The binder is a nanobody (VHH). In the sequences below, residues are numbered sequentially along each chain.

Target, a BON domain-containing protein from the Rhizobium/Agrobacterium group: MVFKAATFHGIAPTIESENAMRSALECEVANALAVAGGLDASDVTVTAVGQEIRLAGTVATSDEVRRASAVAEAMPGVRLVRNRILVG
Starting binder: QVQLVESGGGLVQAGGSLRLSCVVSGSVFNVQAVGWYRQAPGKQRELVAAIISSGDIVYVDSVKGRFTISKDNAKKTVYLQMNSLKPEDTADYFCNLKLLGPGVLFVWGQGTQVTVSS

A model of the two together, with the target as the first chain:
Amino acid sequence: MVFKAATFHGIAPTIESENAMRSALECEVANALAVAGGLDASDVTVTAVGQEIRLAGTVATSDEVRRASAVAEAMPGVRLVRNRILVG
Amino acid sequence: QVQLVESGGGLVQAGGSLRLSCVVSGSVFNVQAVGWYRQAPGKQRELVAAIISSGDIVYVDSVKGRFTISKDNAKKTVYLQMNSLKPEDTADYFCNLKLLGPGVLFVWGQGTQVTVSS
């Protein structure tokens, strides 16, 4: 389990794993989803397999499912988006 | 081979408007996205707006309702209409194309500066 370093004390009890390189694309897409207008991506999971981004989780509307794909497709380094997000 | 040239930047007072243009030259295939990014001093470049190949449009939340991206395929031009400008919109604005070929190619222009004075 990866511990996020945004804690109050600023001391991380666990060192981040060596999988950080694969997660860089995941983080960039996740950040773009987080700031995208008209999209609540708090329950969206982003996974990168090479240059393919896989989206899962839930959003409130079908427009948001489509918008999540659009955000991911706009990002550098993303060749293909597989969207499995459900409306919940 | 593919080049993007931005224009339309400048100095404008808060509440004002600007229209940015990005002219695409060269041969393009398999355009996945066209868009605008911006970079303020000391910050990383961030997505502002994009039109993807389906026609869907995305905006960053901070510009939604104020900025409008559009394109004219006959003129090979991408536009960003910027209304109700705020000092926080001050940045270098870059047009980009995302092309899908043997790999993913992300082509940038040289940028156009927008300065919004209070």

The site on the target combines a helix with the loops beside it. The helix presents Arg66, Arg67, Ala70, Val71, Glu73 and Ala74, and runs into a loop from Met75 to Arg79. A second loop, Ala36 to Gly38, lies nearby, next to Val35. The surface is therefore mixed: small nonpolar patches, a few charges, and exposed backbone.

The starting nanobody covers the helix mainly with CDR2 and the Met75-Arg79 loop mainly with CDR3. Binder residues Tyr59 and Asp61 pair backbone to backbone with target Gly37 and Val35. All structures and binding effects described here are computed; none has been measured.

Each mutant is compared with the parent sequence, meaning the best design so far.

### Trial 1: I52F/L100F

Ile52, in CDR2, packs against Ala70, Glu73 and Ala74 of the target helix. Leu100, in CDR3, rests on target Arg79. Both become phenylalanine.

The result is a large predicted loss, and the parent sequence stays. The model does not place either new side chain reliably. One possible reason is size: an aromatic ring is bulkier than either original side chain. The two mutations are not separated.

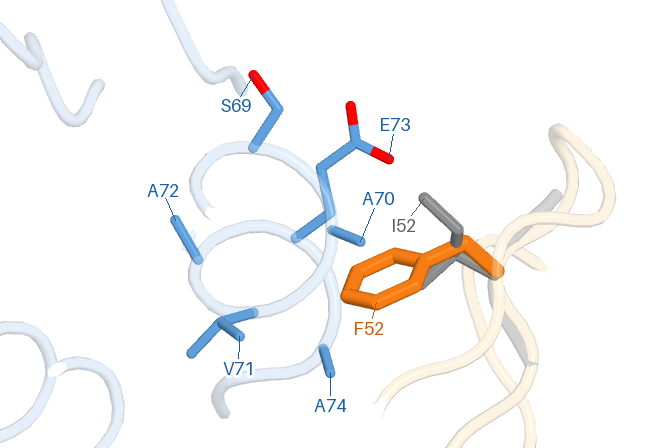
I52F, with the old side chain in gray, the new one in orange and target residues including Ala70, Glu73 and Ala74 in blue. Here and below, any dashes link polar atoms that lie close in one sampled model; only those that persist from model to model count as bonds in the text.

### Trial 2: V58I/G101I

Val58, in CDR2, packs on target Ala70 and Val71. Gly101, in CDR3, hydrogen-bonds through its backbone to Arg79. Isoleucine replaces both.

Predicted binding is weaker, so the parent sequence is kept. Neither isoleucine has a dependable modelled position. The added bulk may crowd the interface, particularly where glycine had no side chain at all, but the pair cannot be split.

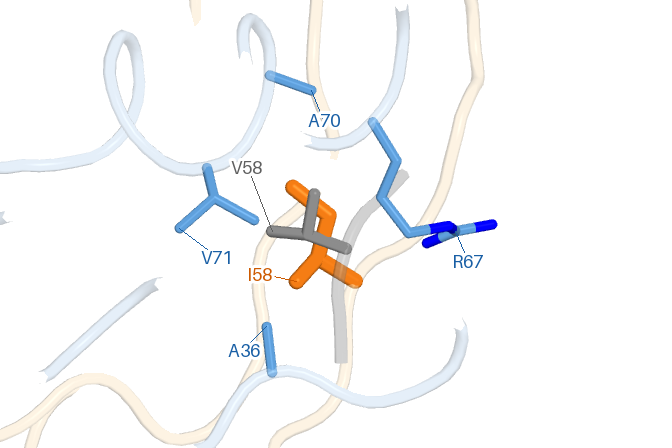
V58I near target residues Ala36, Arg67, Ala70 and Val71.

### Trial 3: F106D

Phe106, near the end of CDR3, packs on target Pro76. The mutation replaces its ring with a short, negatively charged side chain.

This single change brings a large predicted gain, and the mutant becomes the parent sequence. Asp106 still packs on Pro76 and adds a hydrogen bond to the backbone of target Gly77, which binder Val104 now also touches. The likely reason is polarity: aspartate can satisfy exposed backbone that phenylalanine's side chain cannot.

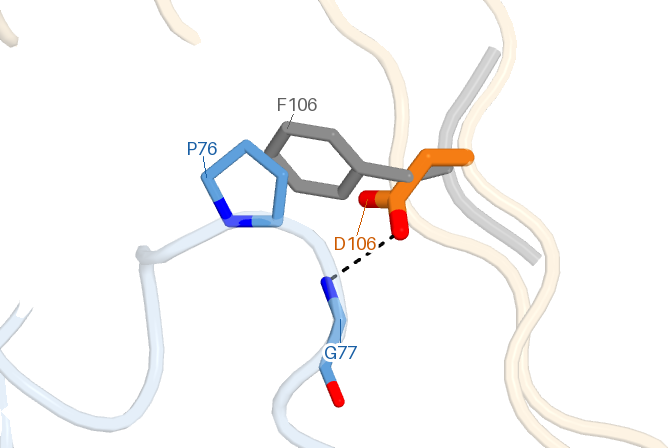
F106D beside target residues Pro76 and Gly77.

### Trial 4: I52D/G103K

Ile52 still covers target Ala70, Glu73 and Ala74. Gly103, in CDR3, makes a backbone hydrogen bond to Arg79. The mutations put a negative charge at 52 and a positive one at 103.

Together they are predicted to be very harmful, and the parent sequence is unchanged. No trustworthy placement emerges for either side chain. Like charges offer a plausible reason: Asp52 would sit near target Glu73, and Lys103 near target Arg79.

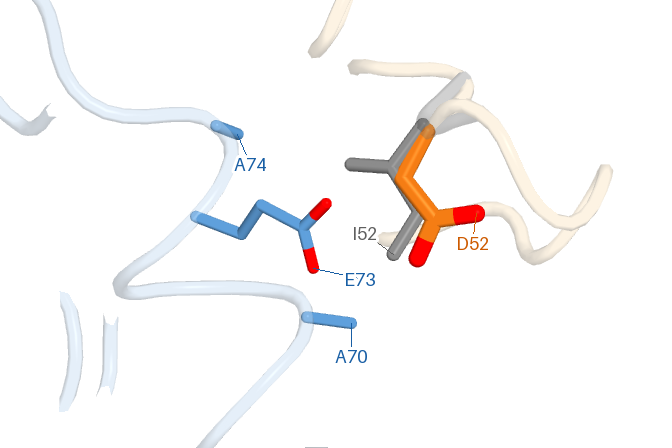
I52D facing target residues Ala70, Glu73 and Ala74.

### Trial 5: I52Y/V58M

Both mutations fall in CDR2, where Ile52 packs on Ala70, Glu73 and Ala74, and Val58 on Ala70 and Val71. Each new side chain is larger than the old one.

Predicted binding is much weaker, and the mutant is dropped. The model is unsure where Tyr52 and Met58 go. Excess bulk against this part of the helix is a reasonable guess, though either mutation could be responsible.

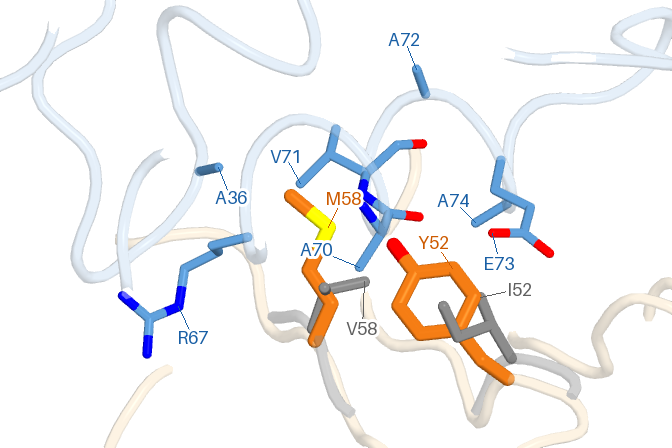
I52Y/V58M over the target helix, including Ala70, Val71, Glu73 and Ala74.

### Trial 6: Y59K

Tyr59, at the end of CDR2, pairs with target Gly37 through its backbone. Lysine replaces the aromatic side chain.

Alone, this mutation causes a large predicted loss, so the parent sequence carries on. Yet Lys59 keeps the backbone pairing with Gly37. The one contact that disappears is binder Leu100 on target Arg79, in another loop. The contacts do not really explain the size of the effect.

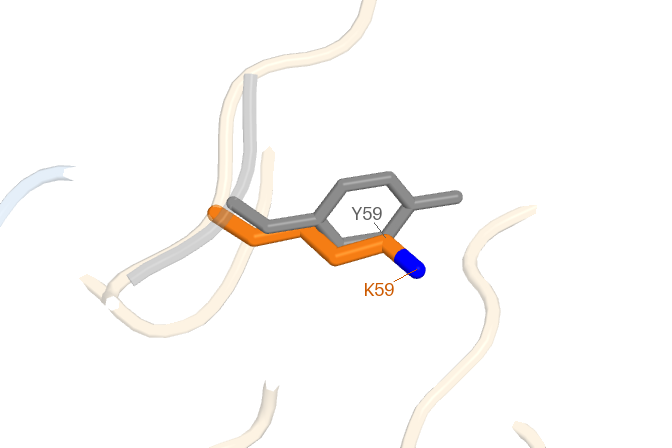
Y59K, a position where no target residue is close enough to be drawn.

### Trial 7: A50M/V58F

Ala50, in CDR2, only grazes target Ala74, while Val58 packs on Ala70 and Val71. Methionine and phenylalanine take their places.

This mutant also shows a large predicted loss and is not carried forward. Neither side chain settles into a reliable modelled position. Both are much larger than the residues they replace, so crowding is the likely reason, without showing which matters more.

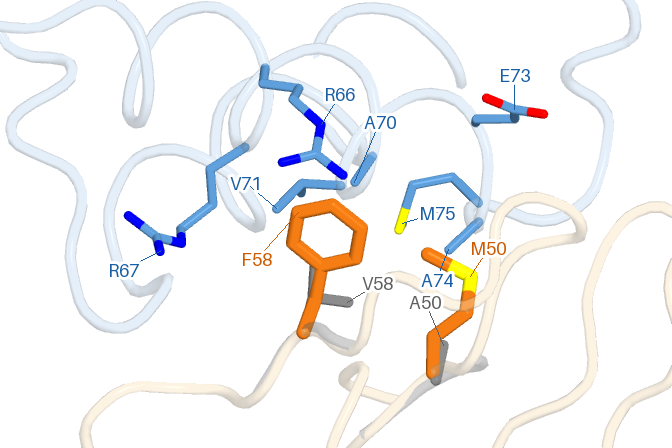
A50M/V58F near target residues Ala70, Val71, Glu73 and Ala74.

### Trial 8: A33S/N96Y

Ala33, in CDR1, lies at the edge of contact with target Glu73 and Ala74. Asn96, in CDR3, has only a marginal contact with Pro76. The mutations add a hydroxyl at 33 and an aromatic ring at 96.

Predicted binding is stronger, and this mutant is the new parent sequence. Tyr96 now packs on Pro76, while Ser33 touches the target as lightly as alanine did. Binder Leu47 loses its contact with Met75. A ring suits a proline surface, which may explain the gain, but the mutations were not tested apart.

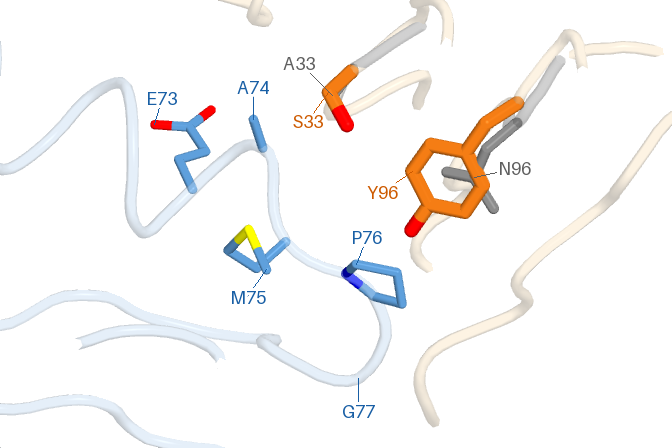
A33S/N96Y near target residues Glu73, Ala74 and Pro76.

### Trial 9: S53Q/D56V

Ser53, in CDR2, hydrogen-bonds to target Glu73. Asp56, also in CDR2, packs on Arg66 and forms a salt bridge with it. The mutant has glutamine at 53 and valine at 56.

A large predicted loss follows, and the parent sequence remains. Gln53 finds no steady partner, and Val56 shifts to Ala70. Binder Gln32 loses its contacts with Glu73 and the Arg79 backbone, and Ile52 its packing on Glu73. The damage may come from this wider loss of polar contacts; its trigger is unclear.

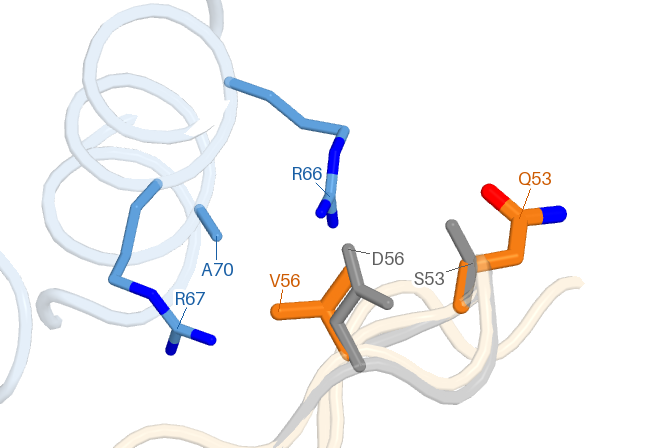
S53Q/D56V near target residues Arg66, Arg67 and Ala70.

### Trial 10: S53Q/L100K

Ser53 has its hydrogen bond to target Glu73, and Leu100 packs on Arg79. Here glutamine is paired with a lysine in CDR3.

The combination is predicted to be very harmful, and it goes no further. Neither new side chain holds a steady contact, and hydrogen bonds to Arg79 from binder Gln32, Gly101 and Gly103 vanish. Repulsion between Lys100 and the positive Arg79 is a likely contributor.

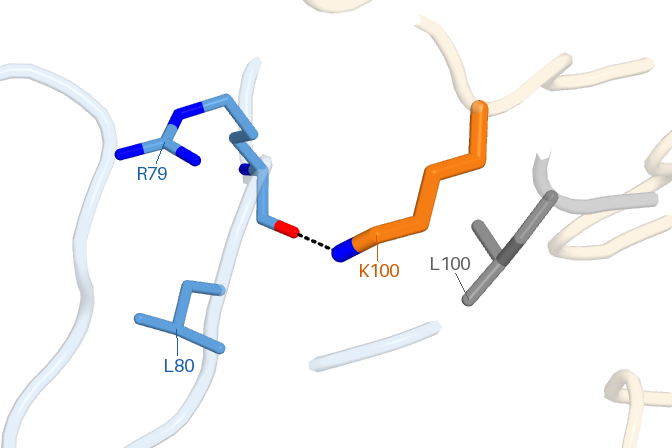
L100K near target residues Arg79 and Leu80.

### Trial 11: S33T/Y59K

Ser33 lightly touches target Glu73 and Ala74; Tyr59 pairs through its backbone with Gly37. The mutations are a small enlargement at 33 and lysine at 59.

Predicted binding is essentially level, and the parent sequence is retained. Thr33 packs on Ala74 and hydrogen-bonds to the Glu73 backbone, while Lys59 keeps its backbone pairing. The new contacts at 33 may offset a cost at 59, where lysine alone did badly in an earlier parent sequence.

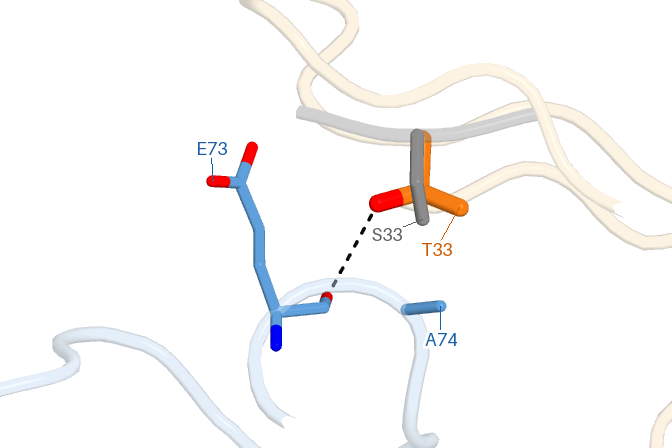
S33T beside target residues Glu73 and Ala74.

### Trial 12: Q32Y/Y96E

Gln32, in CDR1, packs on target Glu73 and hydrogen-bonds to the Arg79 backbone. Tyr96 packs on Pro76. Tyrosine now enters at 32, and glutamate replaces the ring at 96.

The mutant shows a large predicted loss and is set aside. Tyr32 keeps the hydrogen bond but not the packing, and Glu96 barely reaches Pro76 and Gly77. The backbone pairings of Tyr59 and Asp61 also go. Losing the ring over Pro76 probably hurts, though Q32Y may share the blame.

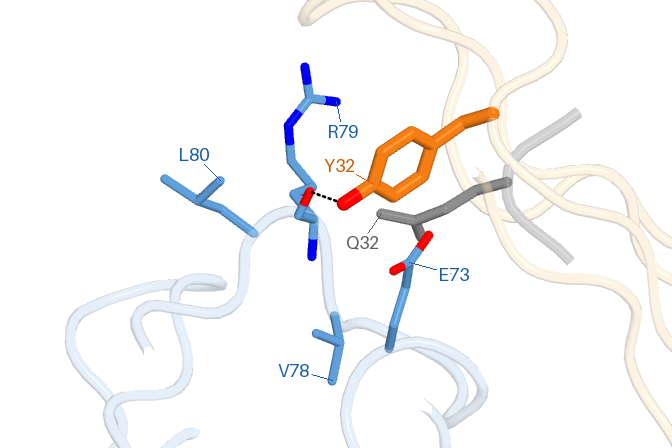
Q32Y near target residues Glu73, Val78, Arg79 and Leu80.

### Trial 13: S33F/L100N

Ser33 sits lightly against target Glu73 and Ala74, and Leu100 packs on Arg79. The first gains a large ring; the second becomes shorter in reach and polar.

Predicted binding is much weaker, leaving the parent sequence in place. The modelled positions of both side chains are unreliable. Phe33 may be too bulky for a spot where small residues fit, but Asn100 also gives up a nonpolar contact.

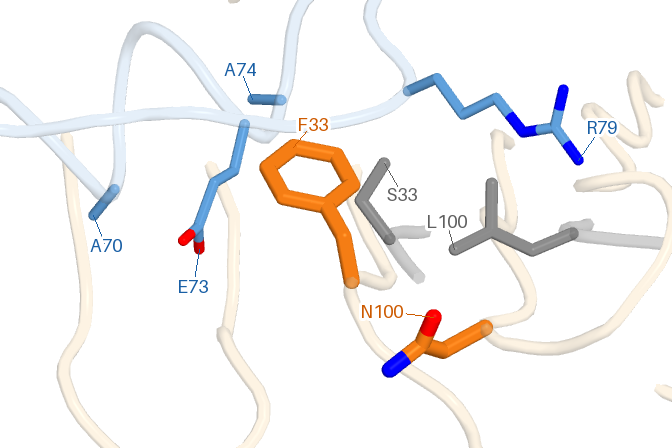
S33F/L100N near target residues Ala70, Glu73, Ala74 and Arg79.

### Trial 14: S53Q/D56Y

Ser53 hydrogen-bonds to target Glu73, and Asp56 has its salt bridge with Arg66. This mutant combines glutamine at 53 with tyrosine at 56.

The pair is predicted to be harmless, with no real gain, so the parent sequence does not change. Gln53 merely brushes Glu73. Tyr56, however, packs on Arg66, Arg67 and Ala70 and hydrogen-bonds to Asp63 and Arg67. Its broad, partly polar ring may make up for the lost salt bridge.

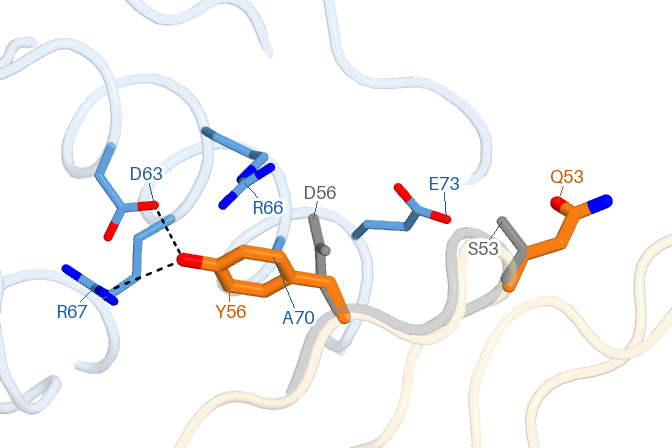
S53Q/D56Y near target residues Asp63, Arg66, Arg67, Ala70 and Glu73.

### Trial 15: I52G/D56V

Ile52 packs on target Ala70, Glu73 and Ala74; Asp56 packs on Arg66 and bridges to it. One mutation removes a side chain, and the other swaps charge for a compact nonpolar group.

There is a predicted gain, and this mutant becomes the parent sequence. Gly52 barely touches the helix, but Val56 packs on Arg66, Arg67 and Ala70, and binder Ser33 and Leu47 move onto Ala74. Less bulk at 52 may allow this closer fit. The credit belongs to the pair, not to either mutation.

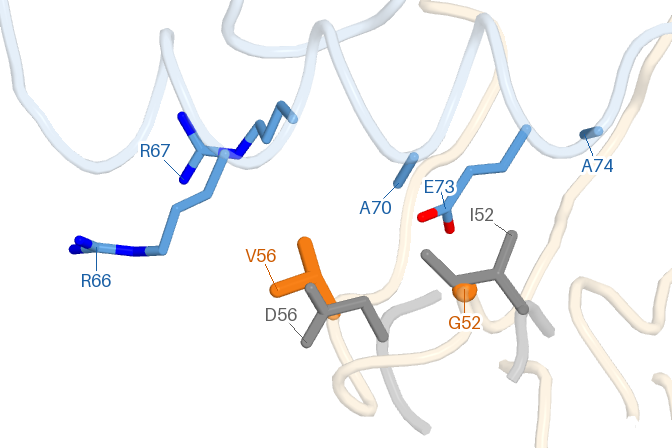
I52G/D56V near target residues Arg66, Arg67, Ala70, Glu73 and Ala74.

### Trial 16: G103N/D106E

Gly103 now only skims target Arg79. Asp106 packs on Pro76 and hydrogen-bonds to the Gly77 backbone. The mutations add a polar side chain at 103 and lengthen the acid at 106.

Predicted binding is about the same, so the parent sequence stands. Glu106 keeps both contacts, probably because it retains the acidic group. Elsewhere, Lys98 regains a hydrogen bond to the Glu73 backbone, while Tyr96 loses Ala74 and Leu100 loses Arg79.

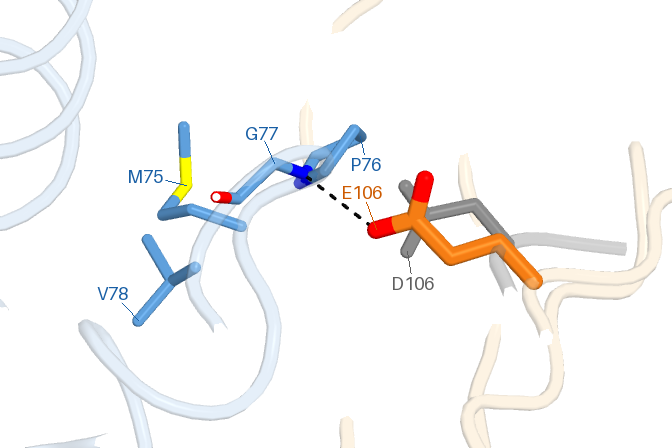
D106E near target residues Met75, Pro76, Gly77 and Val78.

### Trial 17: A50M/Y59M

Ala50 just reaches target Ala74, and Tyr59 pairs with Gly37 through its backbone. Both become methionine.

The predicted loss is large, and the parent sequence holds. Met50 does pack on Ala74, and Met59 keeps the backbone pairing. But Ser33 loses Glu73, Leu47 loses Ala74, and Ser53 loses its backbone hydrogen bond to Glu73. Met50's bulk may displace these neighbors, though Y59M could contribute.

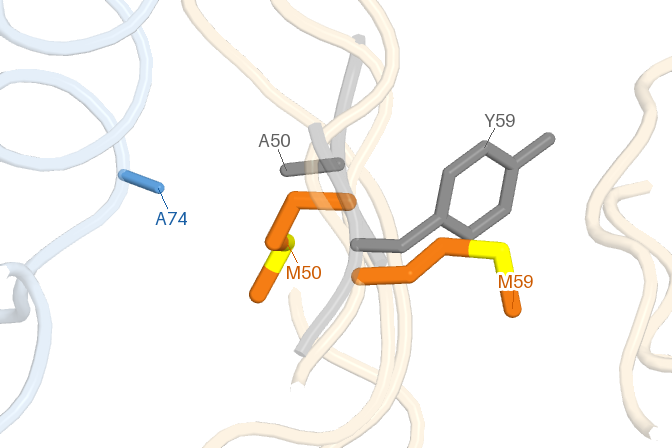
A50M/Y59M near target residue Ala74.

### Trial 18: L100Y

Leu100 packs on target Arg79. Tyrosine replaces it, with no other mutation.

Predicted binding is weaker, and the parent sequence is kept. Tyr100 finds no steady contact, and neighboring Gly101 loses its backbone hydrogen bond to Arg79. The larger, more polar side chain seems to fit this spot less well than leucine.

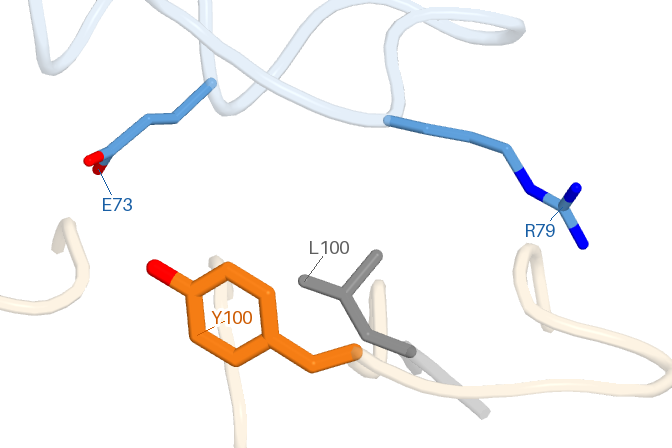
L100Y near target residues Glu73 and Arg79.

### The final design

The best predicted design is the mutant from trial 15. It carries A33S/I52G/D56V/N96Y/F106D relative to the starting binder, over which it has a large predicted gain.

Final binder: QVQLVESGGGLVQAGGSLRLSCVVSGSVFNVQSVGWYRQAPGKQRELVAAIGSSGVIVYVDSVKGRFTISKDNAKKTVYLQMNSLKPEDTADYFCYLKLLGPGVLDVWGQGTQVTVSS

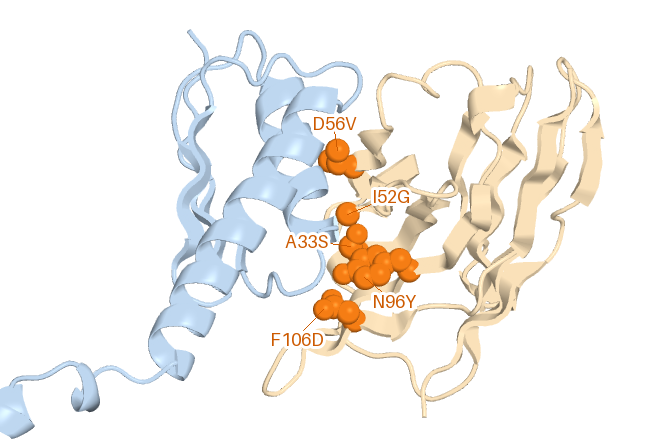
The whole final complex, with the target in pale blue, the binder in pale orange and the side chains that differ from the start as orange spheres.

### What this target wants from a binder

The predictions favor an acid at binder position 106, where it meets target Pro76 and the Gly77 backbone. F106D is the clearest lesson because it was tested alone; glutamate appears to serve as well, though it was tried only alongside G103N.

Next to it, position 100 favors leucine against Arg79. Tyrosine alone is worse, and phenylalanine, lysine and asparagine all appear in losing pairs. An aromatic ring at 96 looks useful over Pro76 and Ala74, but its evidence comes from paired mutations.

Against the helix, the predictions favor compact side chains. Val58 covers Arg67, Ala70 and Val71, and every larger replacement tried there belongs to a losing pair. Small residues also look safest at 33 and 50. At 52, glycine works alongside Val56, while phenylalanine, tyrosine and aspartate occur only in losing mutants. Position 56 is more tolerant: valine or tyrosine can stand in for the salt bridge to Arg66, depending on the partner mutation. Keeping Ser53, which hydrogen-bonds to Glu73, is the cautious choice.

Finally, the backbone pairing of Tyr59 and Asp61 with Gly37 and Val35 is worth preserving, but it does not guarantee success: Y59K keeps its part and still fares badly alone. What to avoid is bulk against the Ala70-Ala74 stretch, negative charge near Glu73, and positive charge near Arg79.